Student: How can a binder cover a greasy helix flanked by charges while also satisfying the polar groups of a neighbouring loop? That is the problem at this site on an M67 family peptidase from a Schekmanbacteria bacterium. The binder is a nanobody, numbered sequentially along its chain.

Target: MLSIPSSIYDKLIRQLKKEYPYEGCGALLGKDGRVTEIVEFTNIEKSPTSFQCDPYEQLTLLRRLEEEDIDLLCLYHSHPEGECKPSEKDIRLAQFNCYYLIVLLKNLSNPKAGLFSIKDGRYQEEKLVIE

Starting nanobody: QVKLEESGGGLVQAGGSLRLSCAASERNFSIVLMAWFRQAPGAEREFVAVIWVKPDKAYYADSVKGRFTISRDNAKVTVYLQMNNLKREDTAVYFCAVLVNPDPNRLGKLSFYWGQGTQVTVSS

Folding the sequences together gives this model.
Amino acid sequence: MLSIPSSIYDKLIRQLKKEYPYEGCGALLGKDGRVTEIVEFTNIEKSPTSFQCDPYEQLTLLRRLEEEDIDLLCLYHSHPEGECKPSEKDIRLAQFNCYYLIVLLKNLSNPKAGLFSIKDGRYQEEKLVIE
Amino acid sequence: QVKLEESGGGLVQAGGSLRLSCAASERNFSIVLMAWFRQAPGAEREFVAVIWVKPDKAYYADSVKGRFTISRDNAKVTVYLQMNNLKREDTAVYFCAVLVNPDPNRLGKLSFYWGQGTQVTVSS
Repeated sequence: MLSIPSSIYDKLIRQLKKEYPYEGCGALLGKDGRVTEIVEFTNIEKSPTSFQCDPYEQLTLLRRLEEEDIDLLCLYHSHPEGECKPSEKDIRLAQFNCYYLIVLLKNLSNPKAGLFSIKDGRYQEEKLVIE
Repeated sequence: QVKLEESGGGLVQAGGSLRLSCAASERNFSIVLMAWFRQAPGAEREFVAVIWVKPDKAYYADSVKGRFTISRDNAKVTVYLQMNNLKREDTAVYFCAVLVNPDPNRLGKLSFYWGQGTQVTVSS
């Protein structure tokens, strides 16, 4: 289960809408399944069908996690088209033991979010709570 | 626990080449990335190169692009740094690092492991 404050969720949605029609991405940090901070990544590949989050920003975050008492709870990205679930590429590339949040922006006035765990080529729906 | 051992450092003339190696002593763990950092005297440790296991792709600091190549051995936990056209500003202690998921069932916990470092000295 992942719990996201509504203020952080709103910021996340705003960022992803701003990147439309390209995929946006970032990370949610916190403790014990409770999100306390959002880190937005720069998408260095401007494509509606793929994304590349800045690998230096990602490495910088991972090094910060080494030094601070805070955990990587979730990685998120948007799907401008398609379905609110991990793609085959998403599943293949998943390598962190964290939640994955997918936000479908097919209808910009009604974004849909799904929370998943991804392991060994498979995904499973997980409980998302917006507070 | 991961133990890392660097080798291949030394003294080289500017314009020369060196190949660094870093091997893990053992492991049954999930590797996320392998990287090289460096630290010159009186400076903070700085990023050099990283290779992500998924999608098996390398990235470089701007100061070394086109001159350095990071690679890894698919069969073993070993990372390499091929350093070509070396410059005096490349003089530093080079450290390898490995980021792992120590417990695949434990959310949000990642562990960095660092080698002891190998000295690279580029003479004029």

Tutor: All structures and binding changes here are a model's predictions, not observations. We compare each design with the best so far, the reference.

Student: The first design swaps V to I at position 32, L to P at 107 and F to W at 112. V32 touches target Q95 and F96, L107 target N97, C98 and Y99, and F112 target L62, R63 and E66. Is the complex stronger or weaker?

Tutor: Stronger, by prediction, so this becomes the reference. I32 keeps its partners, and P107 retains only N97. W112 also reaches target L59 and hydrogen-bonds to the L62 backbone, which phenylalanine's ring cannot do. That may help, but no swap is isolated.

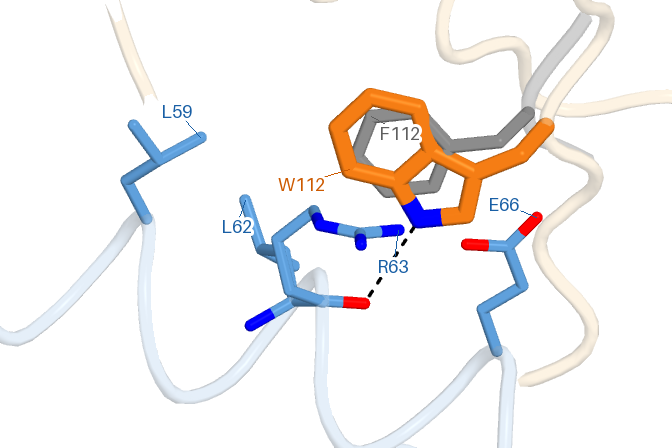
F to W at binder position 112 beside target L59, L62, R63 and E66, with the old side chain gray, the new orange and the target blue. Dashes in these pictures mark polar contacts in a single prediction; the discussion ignores those that don't recur across predictions.

Student: What does N to Y at position 105 do? The asparagine only grazes target N97.

Tutor: It leaves predicted binding about as is, and the reference stays. Tyrosine finds no lasting partner. Binder P104 and G108 lose hydrogen bonds to N97, so the contacts don't explain the tie.

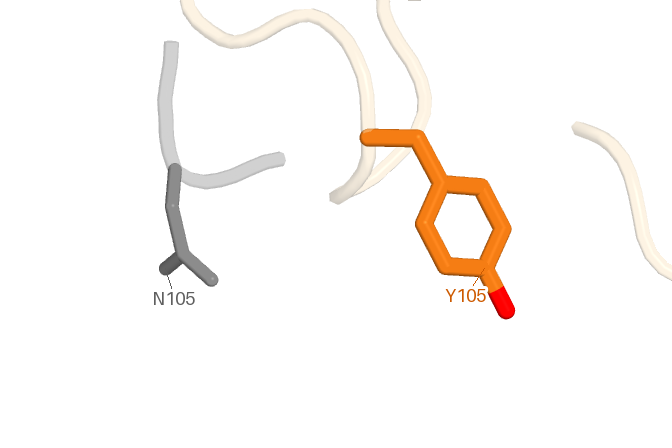
N to Y at binder position 105, with the old binder overlaid on the new pose.

Student: How would you rate W to I at position 112, where the indole lies along the target helix?

Tutor: Very harmful, most likely. Isoleucine reaches only target E66, and binder F37 and W114 lose target R63. The broad ring probably supports this whole patch.

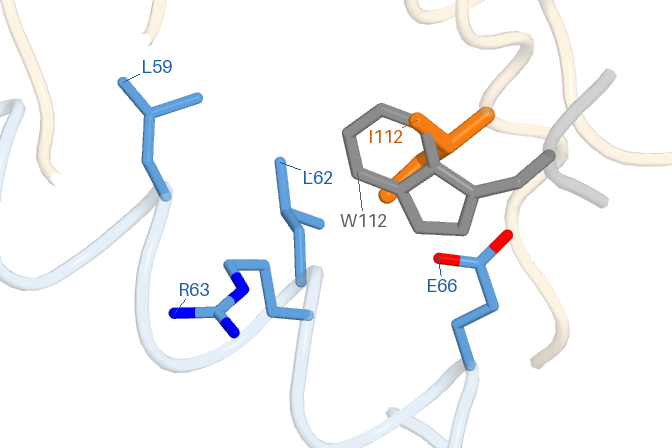
W to I at binder position 112, with target L59, L62, R63 and E66.

Student: Does V to I at position 100 leave binding intact? The valine has no steady target contact.

Tutor: Yes, and predicted binding improves, making this the reference. Isoleucine has no steady contact either, but binder R106's backbone regains a hydrogen bond to target N97. The extra bulk may settle the CDR3 loop.

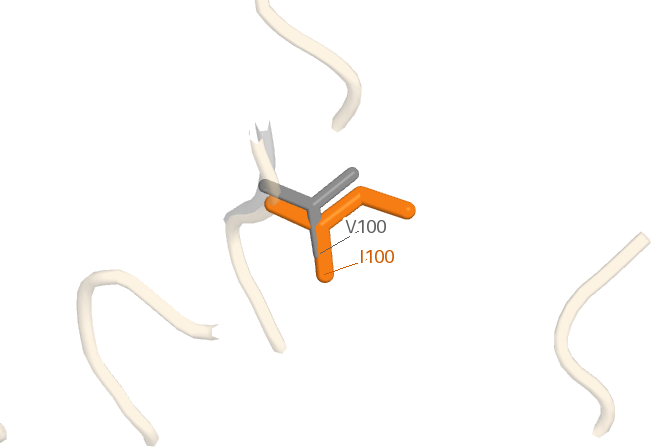
V to I at binder position 100, with no target residue close enough to draw.

Student: Next are W to P at position 52, Y to S at 59 and W to Y at 112. W52 touches target Q58, L62 and F96, Y59 target Q52 and P55, and W112 the helix. How does recognition change?

Tutor: It worsens greatly in the model. P52 touches only target P55, S59 hydrogen-bonds to target D54 instead of Q52, and Y112 loses L62. Shrinking these aromatics together probably uncovers too much nonpolar surface.

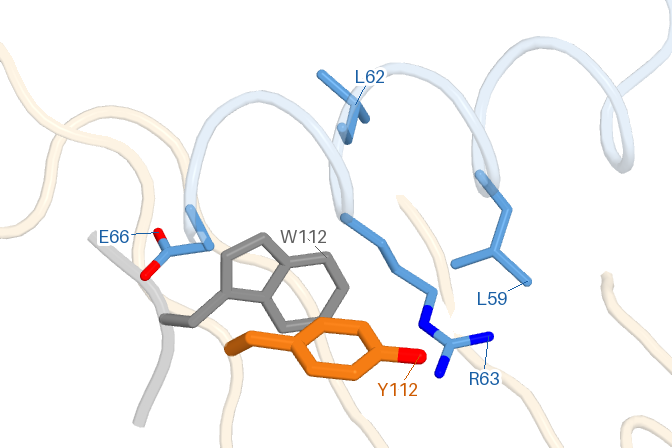
W to Y at binder position 112, with target L59, L62, R63 and E66.

Student: Does Y to V at position 59 alone strengthen or weaken the complex? The tyrosine hydrogen-bonds to target Q52 and rests on P55.

Tutor: It is predicted to weaken it. Valine keeps P55 but cannot bond to Q52, and binder Y60 loses a backbone hydrogen bond to target Y56. Tyrosine's reach and hydroxyl both seem useful.

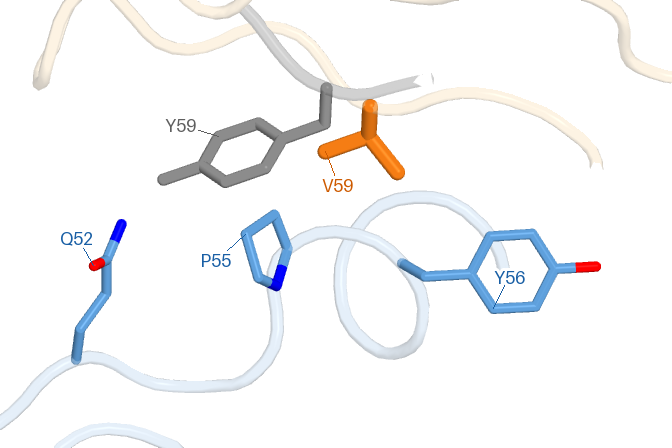
Y to V at binder position 59, with target Q52, P55 and Y56.

Student: What about W to I at position 52, R to Y at 106 and G to H at 108? W52 bridges the target's helix and F96, while the other backbones bond to target N97.

Tutor: They sharply erode predicted binding. I52 makes only glancing contacts, Y106 has no steady partner, and H108 lies against target D71 and L73. Losing either the bridge or the N97 bonds could be responsible.

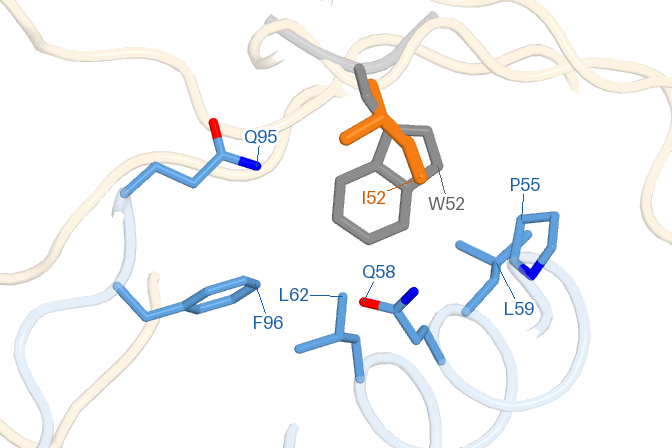
W to I at binder position 52, with target residues including Q58, L62 and F96.

Student: Rate I to L at position 32, which rests on target Q95 and F96.

Tutor: Harmful, most likely. Leucine touches the same residues, but binder Y60 and R106 lose backbone hydrogen bonds. Moving the side chain's branch may subtly alter how the binder sits.

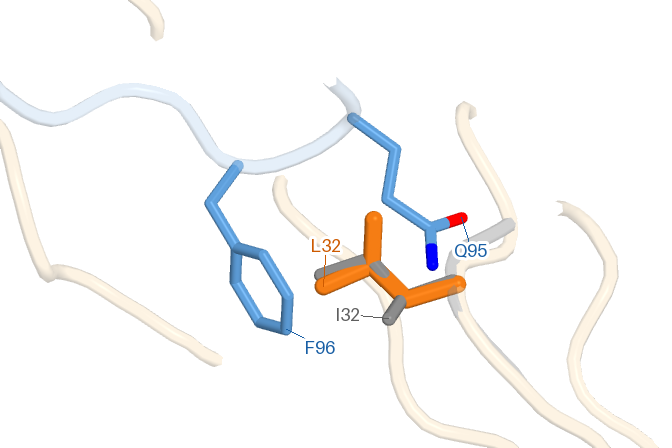
I to L at binder position 32, with target Q95 and F96.

Student: Does binding survive L to I at position 33, K to M at 54 and L to P at 99? L33 brushes target L59 and L62, and L99 touches L62. K54 lies on target L93 and hydrogen-bonds to A94 and Q95.

Tutor: Predicted binding is severely impaired, and the pose shifts. I33 grazes target F96 and P99 keeps L62, while M54 touches R92 and L93 without those hydrogen bonds. Losing that anchor may matter, though proline could also distort CDR3.

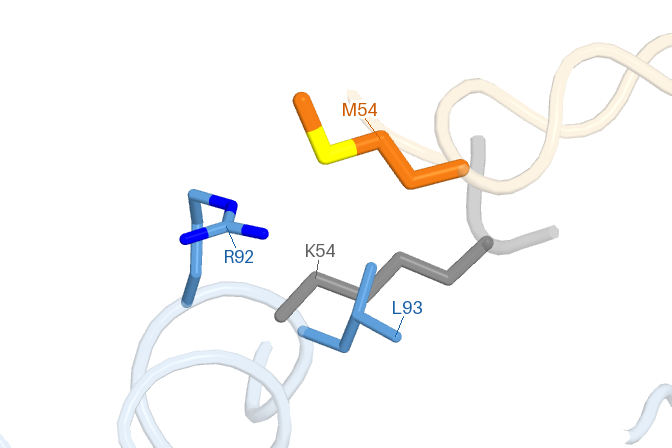
K to M at binder position 54 near target R92 and L93, with the old binder overlaid on the new pose.

Student: How does L to S at position 110 alter recognition? The leucine sits against target L72 and F96.

Tutor: Predicted recognition worsens. Serine hardly reaches F96, and binder D103 and P104 lose their bonds to target N97. A small polar group probably leaves this greasy spot unfilled.

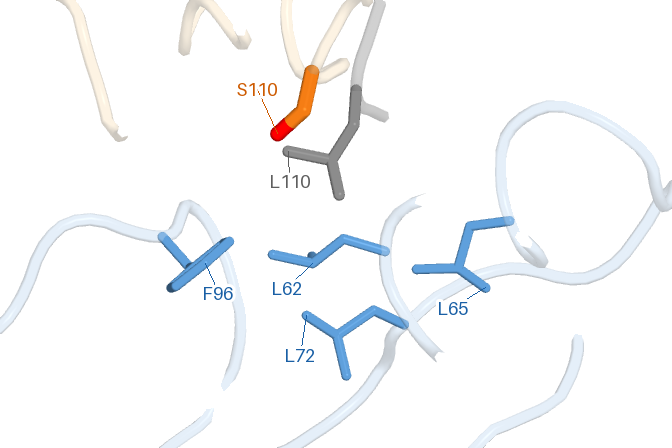
L to S at binder position 110, with target L62, L65, L72 and F96.

Student: Is the complex stronger or weaker with I to Y at position 32, against target Q95 and F96?

Tutor: Weaker, the model says. Tyrosine keeps both partners and binder R106 gains a salt bridge to target D71, but binder N101, D103 and R106 lose hydrogen bonds to the target loop. The ring may nudge CDR3 aside.

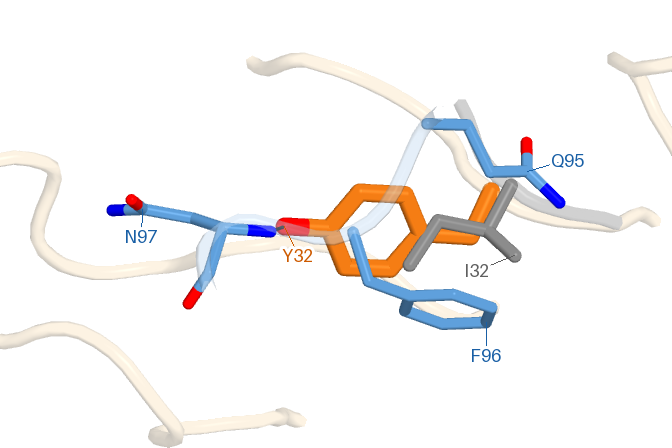
I to Y at binder position 32, with target Q95, F96 and N97.

Student: Explain the effect of L to V at position 33, P to T at 107 and K to Q at 109. L33 skims the target helix, P107 skims target N97, and K109 forms a salt bridge with target D71.

Tutor: They erode predicted binding. T107 reaches target C98 and Y99, but V33 and Q109 have no steady partners. The lost charge pair is one possible cause.

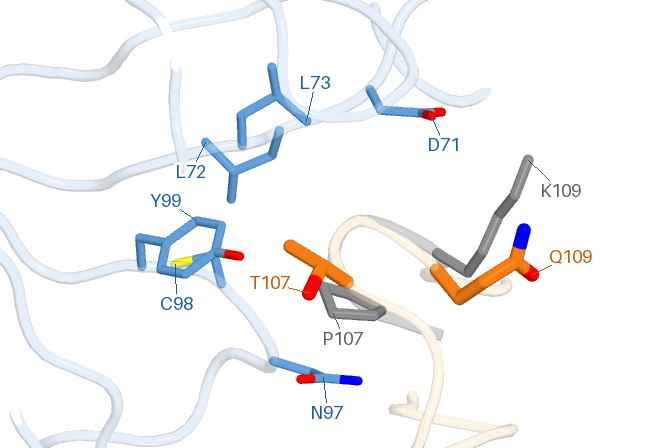
P to T at binder position 107 and K to Q at 109, with target residues including D71, C98 and Y99.

Student: How do you rate I to A at position 32, D to N at 103 and L to I at 110? I32 touches target Q95 and F96, D103's backbone bonds to target N97, and L110 touches target L72 and F96.

Tutor: Probably harmful. A32 keeps only F96, N103 just brushes N97, and I110 moves to target L62 and L65. Together they seem to loosen the hold on the target loop.

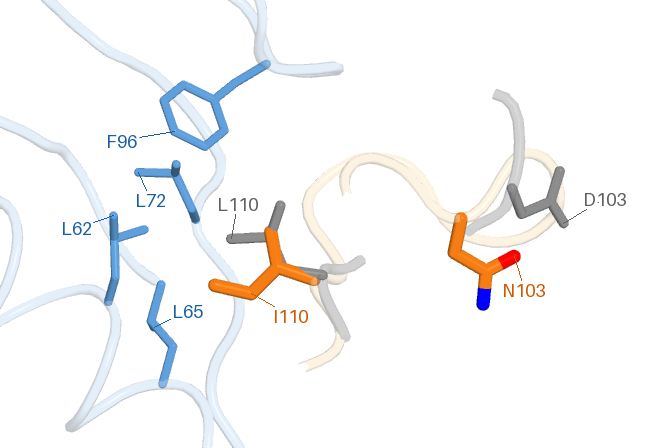
L to I at binder position 110 and D to N at 103, with target L62, L65, L72 and F96.

Student: Is binding intact with I to Y at position 32, P to I at 107 and G to R at 108? I32 touches target Q95 and F96, P107 grazes target N97, and G108 pairs with N97's backbone.

Tutor: No, predicted binding falls steeply. Y32 keeps its partners and I107 touches N97, but R108 loses the backbone pairing. Y32 alone costs less, which implicates the CDR3 swaps too.

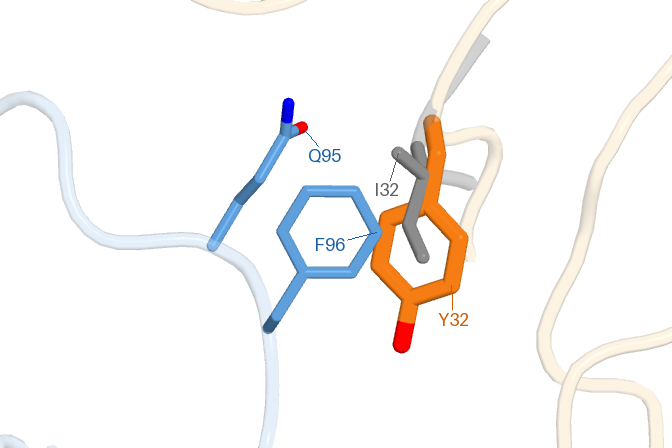
I to Y at binder position 32, with target Q95 and F96.

Student: How does P to A at position 102 affect recognition? The proline has no lasting target contact.

Tutor: Predicted recognition improves, and this becomes the reference. Alanine has no lasting contact either, but neighbouring N101 now nestles against target F96 and N97, and binder Y59 reaches target Y56, although R106 loses its N97 bond. Removing proline's constraint may let CDR3 fit more closely.

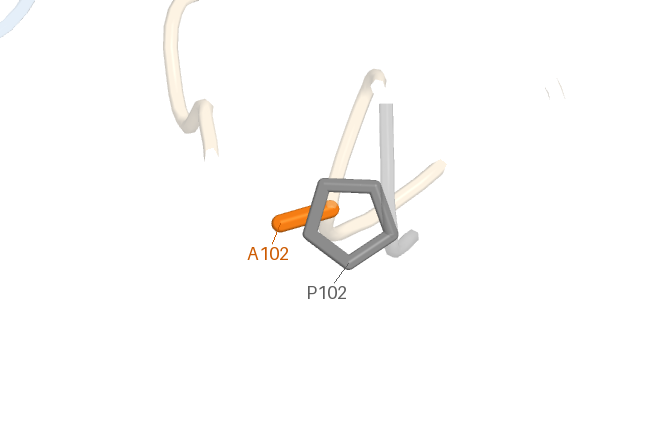
P to A at binder position 102, with no target residue close enough to draw.

Student: Does P to A at position 104 strengthen or weaken the complex? Its backbone bonds to target N97.

Tutor: Neither, by prediction, so the reference stays. Alanine keeps that bond, suggesting the ring is dispensable.

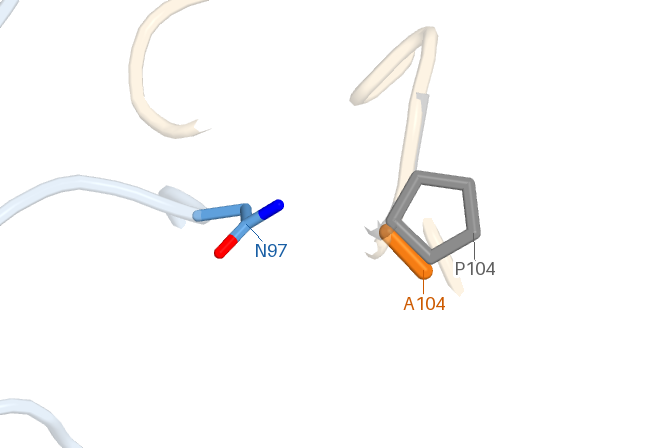
P to A at binder position 104, with target N97.

Student: What happens with V to I at position 53, L to Y at 99 and G to L at 108? V53 brushes target Q95, L99 touches target L62, and G108 pairs with the backbones of target L72 and N97.

Tutor: Predicted binding erodes badly. I53 has no steady contact, Y99 keeps L62, and L108 merely grazes L72. The lost backbone pairing is a plausible cause.

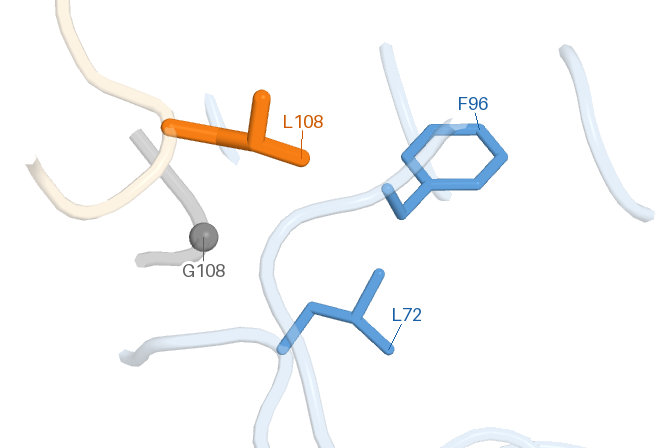
G to L at binder position 108 near target L72 and F96, with the old binder overlaid on the new pose.

Student: Rate G to I at position 108 alone, starting from that same backbone pairing.

Tutor: Very harmful, most likely. Isoleucine touches target L72, F96, N97 and C98, yet the pairing disappears, as do binder N101's hydrogen bonds. Every design replacing this glycine fares far worse, suggesting that a bulky side chain holds the backbones apart.

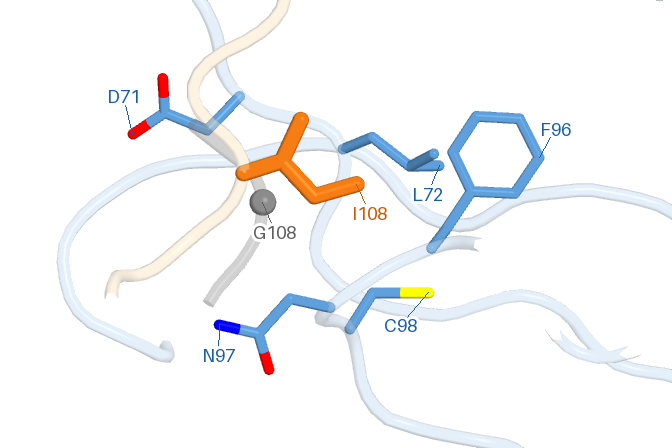
G to I at binder position 108, with target D71, L72, F96, N97 and C98.

Student: Which design is best overall?

Tutor: The one carrying I32, I100, A102, P107 and W112. Its predicted binding is far better than the start's, with a confidently modelled interface.

Final nanobody: QVKLEESGGGLVQAGGSLRLSCAASERNFSIILMAWFRQAPGAEREFVAVIWVKPDKAYYADSVKGRFTISRDNAKVTVYLQMNNLKREDTAVYFCAVLINADPNRPGKLSWYWGQGTQVTVSS

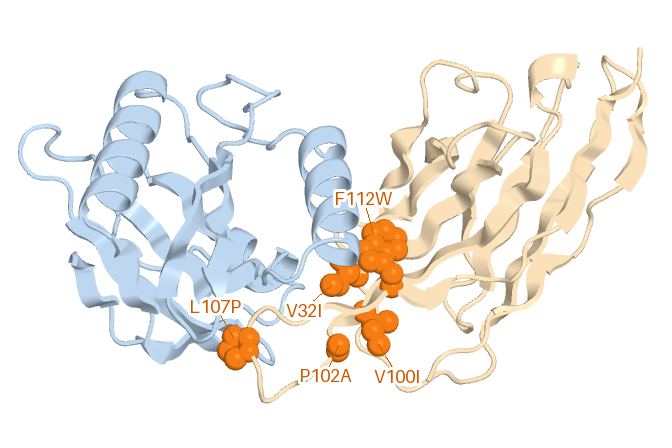
The final complex, with the target pale blue, the binder pale orange and side chains that differ from the start as orange spheres.

Student: So what does this target want?

Tutor: Along the target helix, the predictions favor broad aromatics: binder W112 over L59, L62, R63 and E66, tyrosine at 59 reaching Q52, and probably W52 bridging to F96. Around target F96 they favor fitted aliphatic side chains, isoleucine at 32 and leucine at 110. The target loop from A94 to N97 takes hydrogen bonds from binder K54, N101 and the CDR3 backbone, with glycine at 108 apparently allowing a close approach. Isoleucine at 100 and alanine at 102 seem to help indirectly. The predictions discourage shrinking those aromatics, a ring at 32, serine at 110 and bulk at 108.